Designing a nanobody against the phosphocarrier protein HPr

The surface this nanobody covers is a largely hydrophobic patch of helix, bordered by a strand and a short loop. It belongs to the phosphocarrier protein HPr from unclassified Alphaproteobacteria. All the structures and binding effects here come from computation, not measurement.

Target sequence: MTDVYAHVEIKNIKGLHARAAAAFVKIADGFIGTDISVSKNGQEVSGKSILGLMTLAASKGTVITIKTEGAEAKKALDDLVGLVNEKFNED

Starting nanobody: QVQLQESGGGSVQPGGSLTLSCAASGYTESPLEMGWFRQAPGKENEGVAAIYVKNGWPTYADSVKGRFTISRDNAKDTVYLRMNSLKPEDTAIYYCASVAYERRTRVNALYWGQGTQVTVSS

The two are predicted to dock like this:
Amino acid sequence: MTDVYAHVEIKNIKGLHARAAAAFVKIADGFIGTDISVSKNGQEVSGKSILGLMTLAASKGTVITIKTEGAEAKKALDDLVGLVNEKFNED
Amino acid sequence: QVQLQESGGGSVQPGGSLTLSCAASGYTESPLEMGWFRQAPGKENEGVAAIYVKNGWPTYADSVKGRFTISRDNAKDTVYLRMNSLKPEDTAIYYCASVAYERRTRVNALYWGQGTQVTVSS
């Protein structure tokens, strides 16, 4: 088993809306050999899908789970958790 | 210029069905994702369903799972939302959305349609 995960709270005012989802996917797409998923309350979407992330409806205060596996899984997780903790560079 | 045209909206009674369609045109690159979002009066825009074009993988909001089906016509850049067992809380303006790579800016850009009204009431 090579997957790692983290629970992280959404902190920006608009949550996982279009610009935030695009920023997430921009990082996630840079990890070509890494499978990335994001989940909320048992609903799981690809971390490389902008519309999928938006459909998750993760608002400010929501805890999401980011899971990465494959090549560079730990670095991908750290980068994505960092983005969320920095409020998607908003606010 | 990318254009998204929704159709199929209307009024139905609870328990009824509607199918929405969205025709897309004007891409320099074929879309990567297509989907449906909705906005009820006084509420935030929320995702309903999306499909990843390359493999046809769908995603659904929890509130519509088992009742709504997203599908795509590979030949026509058209996405459909079949809505069954409709409830009053499904009343909203439904917007088609797509994501496509835009060469000029080198980003995946999000495009929206103008919306079609769905009303579910007795």

Numbering is sequential along each chain and follows no antibody scheme. At the start, binder E33 in CDR1 hydrogen-bonds to target S49 and to the backbone of target I50 and L51. Binder F37, A50, A97 and V99 surround target L51, while binder F37 and W112 rest against target M54. On the strand side, binder T59 lies against target V45 and T55, and binder Y60 makes a backbone hydrogen bond with target Q43. Each trial changes the best binder so far, which we call the reference.

In the first trial, taking on M34->A and G35->N is predicted to impair binding severely. Both CDR1 residues originally just graze target L51, and the variant has no reliable pose. Glycine may leave space that asparagine overfills, or losing the methionine may disturb the nanobody's own core.

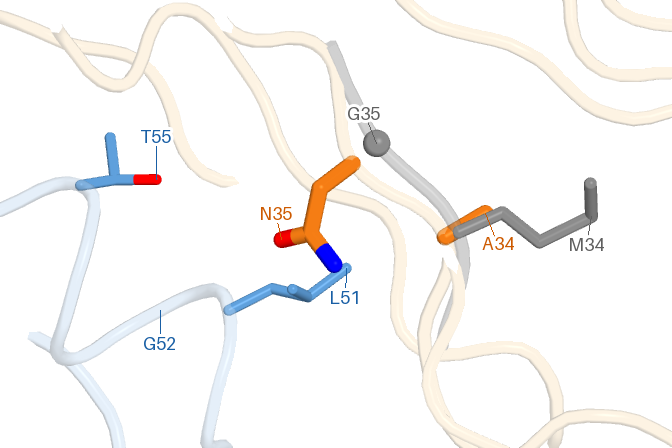
G35->N and M34->A are overlaid on the reference pose near target L51, G52 and T55, with old side chains gray, new ones orange and target residues blue. In every panel, a dashed line is a polar contact in that particular model; some don't hold up in repeat predictions, and the text doesn't count them.

The variant with A50->E, A97->S and L110->V is predicted to engage the target far less strongly than the reference. The two alanines sit against target L51, and binder L110 brushes target A18 and L51. No dependable complex emerges, plausibly because polar groups suit the surroundings of a leucine poorly.

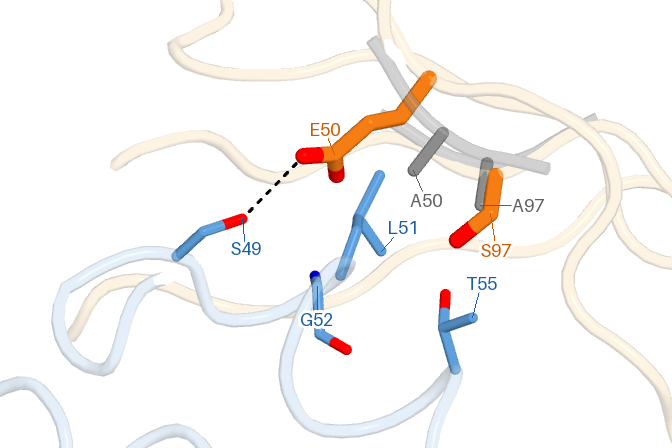
A50->E and A97->S are shown with target S49, L51, G52 and T55.

For E33->Y alone, the predicted outcome is a large loss of affinity, with no settled pose. The glutamate meets target S49, I50 and L51 where the loop enters a helix. Exposed backbone amides at a helix start welcome a carboxylate, and a bulky, neutral tyrosine probably cannot take its place.

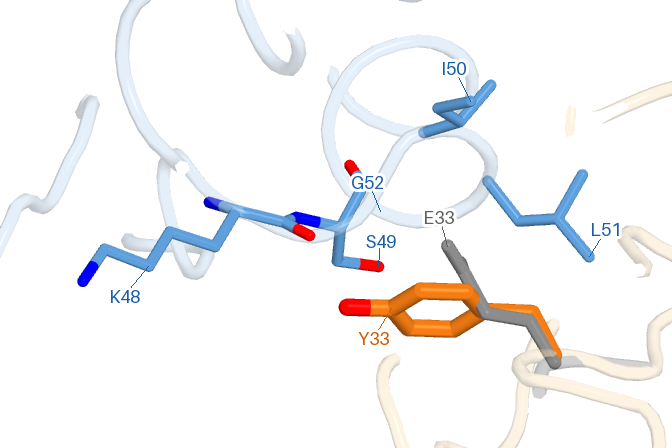
E33->Y is overlaid on the reference pose beside target S49, I50 and L51.

The prediction places E33->S, N108->K and L110->W together below the reference. Serine touches target L51 but loses the glutamate's hydrogen bonds. In CDR3, two glancing contacts become substantial: the lysine forms a salt bridge with target D29, and the tryptophan covers target I50, L51 and M54. These and new contacts along the target's strand side may partly offset the loss.

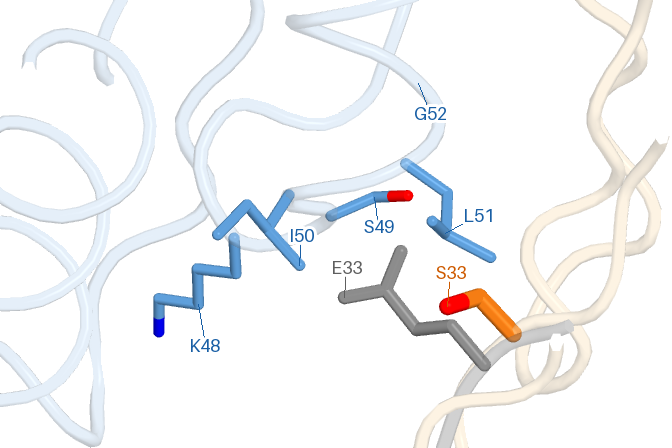
E33->S is shown with target S49, I50 and L51.

After E33->M and T59->L, the binder is expected to hold on far more loosely, and its placement is uncertain. Methionine has roughly the reach of glutamate but cannot reproduce its hydrogen bonds. The leucine replaces a threonine lying against target V45 and T55, and its own effect cannot be separated out.

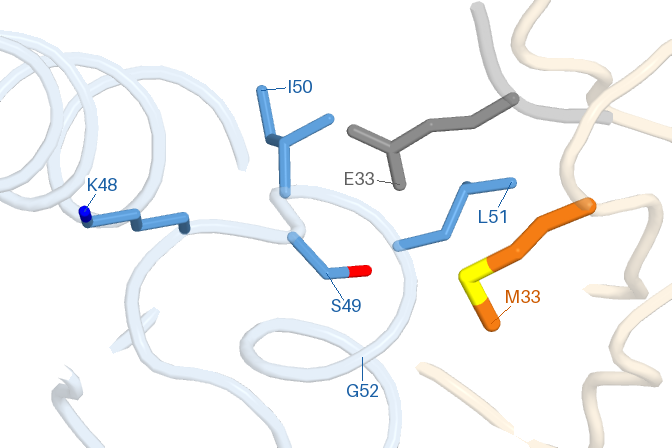
E33->M is shown beside target residues K48 through G52.

If the binder takes on E33->Q, M34->V and G35->S, its predicted engagement falls sharply. There is no trustworthy pose to inspect. Glutamine keeps the glutamate's shape but removes the charge facing the target backbone, while the other two changes alter residues at the edge of target L51. Either effect could contribute.

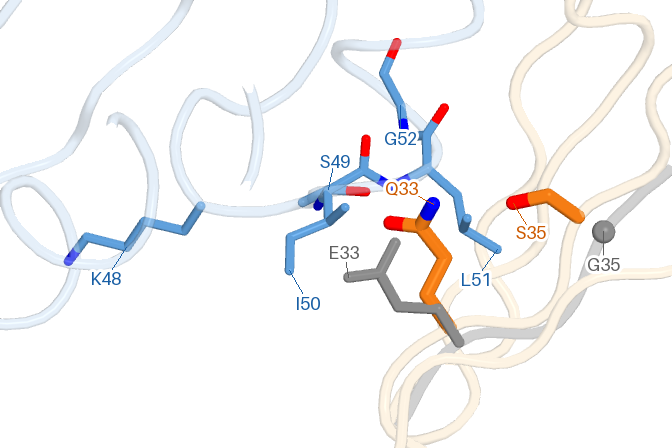
E33->Q and G35->S are overlaid on the reference pose near target S49, I50 and L51.

The E33->Q and G35->N variant also engages far less strongly in the model, again without a clear pose. Binder M34 is intact this time, so keeping it is not enough. Lost charge near target I50 and crowding near target L51 are both reasonable suspects.

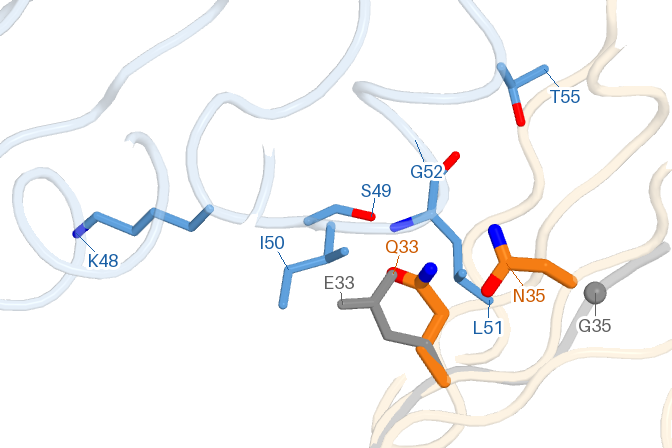
E33->Q and G35->N are overlaid on the reference pose near target S49, L51 and T55.

For V107->E with N108->F, the prediction is a gain of affinity. The valine has no lasting contact, whereas the glutamate forms a salt bridge with target K26. The asparagine only skims target D29 and I50, whereas the phenylalanine lies against target V25, K26 and I50. CDR3 appears to gain both a matching charge and hydrophobic coverage, though their shares are unknown. Both changes carry forward into the new reference.

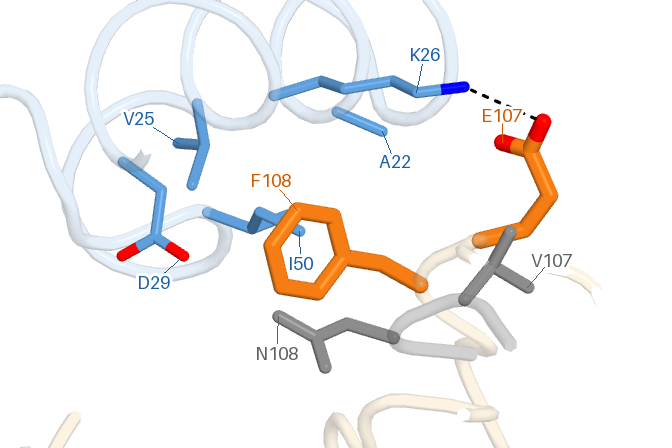
N108->F and V107->E are shown with target V25, K26, D29 and I50.

The calculation puts Y52->M above this reference. The CDR2 tyrosine scarcely reaches target K48 and S49, while methionine settles against S49. A flexible side chain probably follows this loop more closely than a rigid ring can. The change joins the reference.

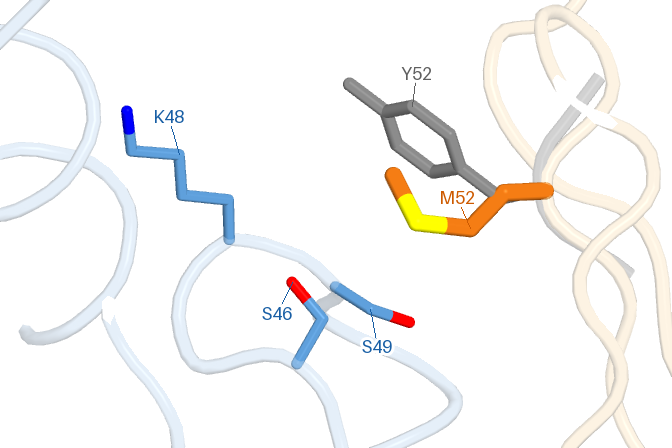
Y52->M is shown with target S46, K48 and S49.

After L110->F, the binder is predicted to hold on about as tightly as the reference. The leucine lightly touches target A18, L51 and M54. The phenylalanine makes fuller contact with target A18, A22 and I50, and binder F108 also reaches A22. The contacts do not explain why this brings no benefit, and the reference keeps its leucine.

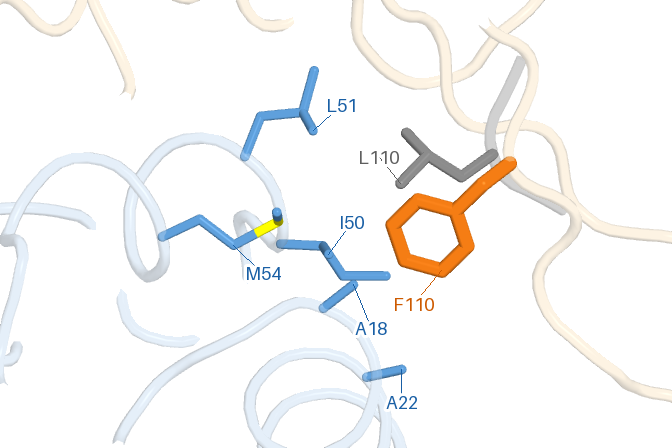
L110->F is shown among target A18, A22, I50, L51 and M54.

With G35->S and F108->V, engagement is expected to be greatly impaired, and no convincing pose is found. Valine is probably too short to replace the ring against target V25 and I50, and serine adds a side chain close to target L51. The trial cannot tell us which matters more.

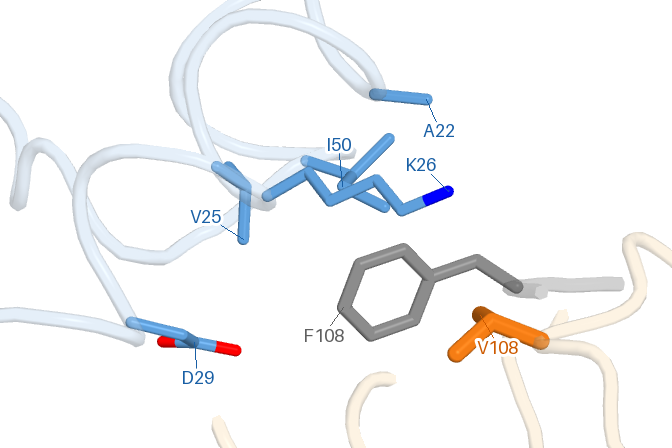
F108->V is overlaid on the reference pose near target V25, K26 and I50.

The E33->K, F108->N and L110->I variant is modelled as engaging far more weakly, with its position unresolved. Lysine reverses the charge at the helix start around target I50, and asparagine gives up the aromatic contact with target V25 and I50. Both seem likelier causes than reshaping a lightly engaged leucine.

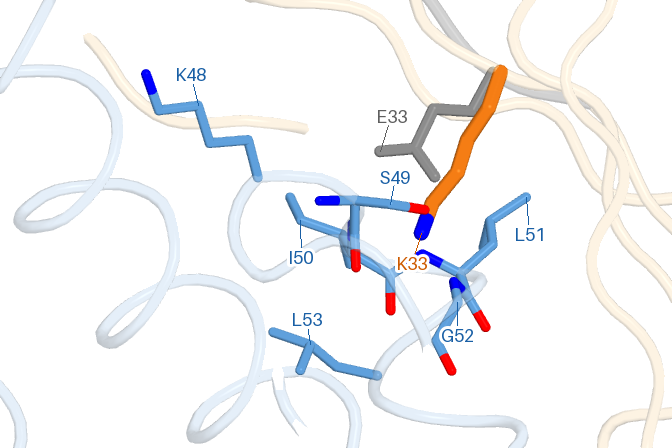
E33->K is overlaid on the reference pose beside target residues K48 through L53.

For E33->R with G35->T, the computed outcome is a large drop in affinity, and no pose can be trusted. Arginine donates hydrogen bonds where the backbone of target I50 and L51 presumably needs an acceptor. Threonine may add crowding beside that leucine.

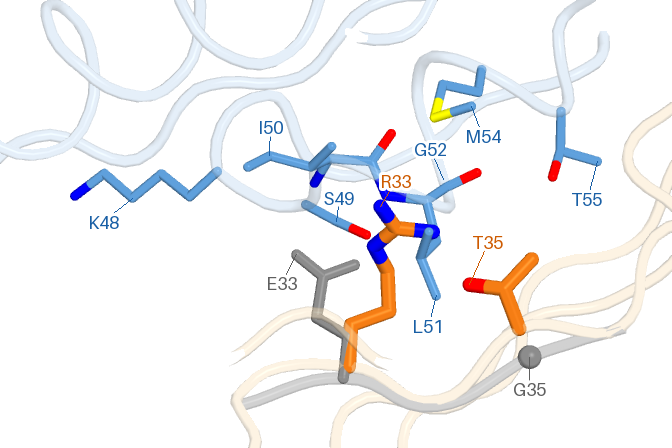
E33->R and G35->T are overlaid on the reference pose near target S49, I50, L51 and M54.

The prediction ranks V53->F, W57->K and P58->T together above the reference. None of the three original CDR2 residues holds a steady contact, and afterwards only the lysine brushes the target, at D35 and S46. Elsewhere, binder F108 gains contact with target A22, and binder L110 with target M54. The direct contacts do not explain the gain, which may come from a subtle reseating of the binder. All three changes carry forward.

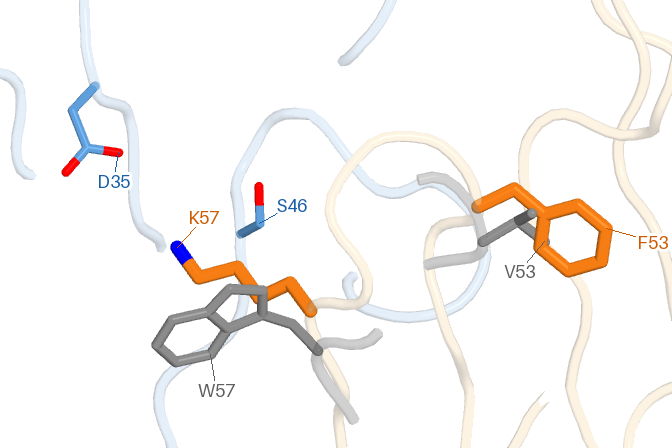
W57->K and V53->F are shown with target D35 and S46.

After E33->Y, M52->S and F108->V, the predicted hold is far looser than that of the updated reference, with no reliable pose. The tyrosine change was already very costly alone. The two smaller side chains probably also surrender contact, serine with target K48 and S49, and valine with the patch formed by target A22, V25, K26 and I50.

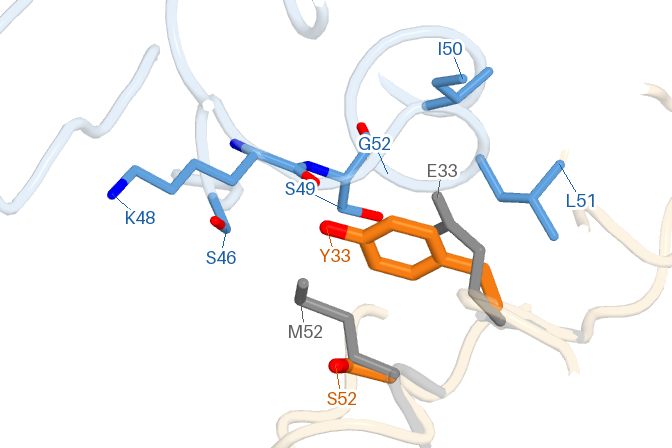
E33->Y and M52->S are overlaid on the reference pose near target S46, K48, S49 and L51.

If the binder takes on G35->T alone, binding is predicted to suffer greatly. Threonine presses against target L51, which glycine only grazes, and the pose moves. Binder A50 loses target L51, binder F37 trades target M54 for T55, and binder M52 loses target K48, although binder L110 picks up target L51. This suggests that glycine is valuable for the room it leaves, and that filling that room unseats its neighbours.

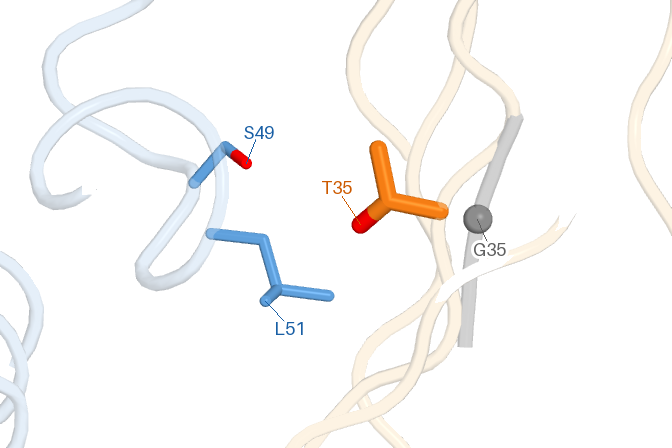
G35->T is shown near target S49 and L51, with the old binder laid onto the new pose.

The E33->D, F108->H and L110->E variant is predicted to engage much less strongly. Aspartate keeps the bonds to the backbone of target I50 and L51 but loses the one to target S49, perhaps for lack of reach. Histidine retains only target A22 from the phenylalanine's patch, and the new glutamate puts a charge against nonpolar target A18 and M54. The bond from binder Y60 to target Q43 also disappears, so the loss may have several sources.

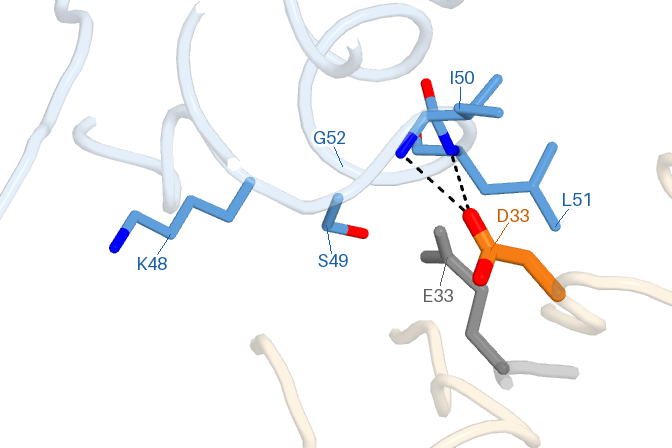
E33->D is shown with target S49, I50 and L51.

The calculation places M52->S, V99->E and F108->H below the reference. Serine lets go of target K48 and S49. Histidine keeps target V25 and I50 and hydrogen-bonds to target D29, but loses A22 and K26. The pose shifts, and binder E99, replacing a valine against target I50 and L51, now bonds to their backbone and to target S49. Binder E33 exchanges its backbone bond at target I50 for one at G52. The two carboxylates may be competing for one site.

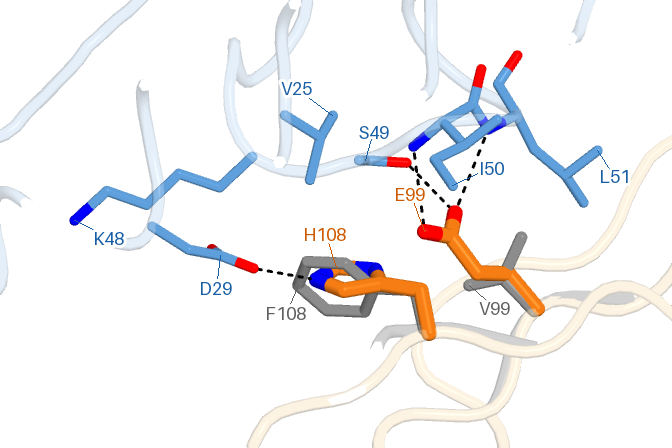
F108->H and V99->E are shown near target V25, D29, S49 and I50, with the old binder laid onto the new pose.

After G35->I and F108->L, the binder is expected to hold on far more loosely. Isoleucine meets target I50 and L51 where glycine hardly made contact, the binder shifts, and its E33 and F37 no longer lie against target L51. The new leucine keeps target V25 and K26 but misses A22 and I50. The displacement resembles that seen with G35->T, though both changes may contribute.

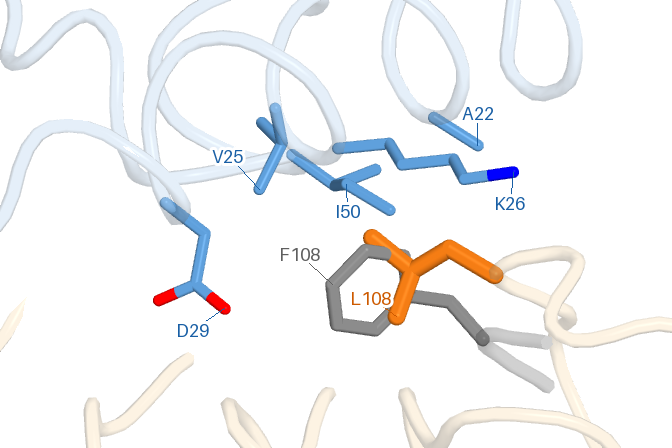
F108->L is shown with target A22, V25, K26 and I50.

The best design overall carries Y52->M, V53->F, W57->K, P58->T, V107->E and N108->F. It is predicted to bind far better than the starting nanobody, and its interface is modelled with confidence.

Final sequence: QVQLQESGGGSVQPGGSLTLSCAASGYTESPLEMGWFRQAPGKENEGVAAIMFKNGKTTYADSVKGRFTISRDNAKDTVYLRMNSLKPEDTAIYYCASVAYERRTREFALYWGQGTQVTVSS

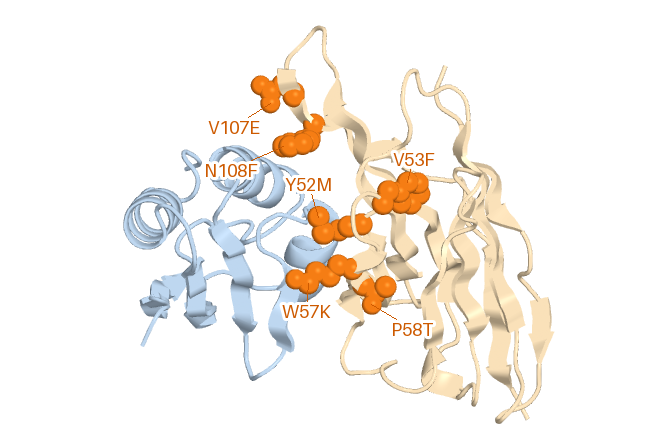
The final complex is shown with the target pale blue, the binder pale orange and the side chains that differ from the start as orange spheres.

The predictions favor a binder built around the helix start at target I50 and L51. They want glutamate at binder position 33, bonding to that backbone and to target S49, and glycine at position 35, apparently to leave room for target L51. Every variant altering either position fares worse, although only E33->Y and G35->T were tried alone. The binder's lining around that leucine is best left nonpolar, with small A50 and A97 beside F37 and V99.

At the margins, the predictions favor methionine at binder position 52 against the target loop, and the binder pair E107 and F108, offering an acid to target K26 and an aromatic ring to target A22, V25 and I50. Binder F53, K57 and T58 help as a group for reasons that remain unclear, and position 110 accepts leucine or phenylalanine. The things to avoid are losing the carboxylate at 33, adding bulk at 35, putting extra charge into the lining around target L51 and, on the evidence of combined changes, making 108 smaller or more polar.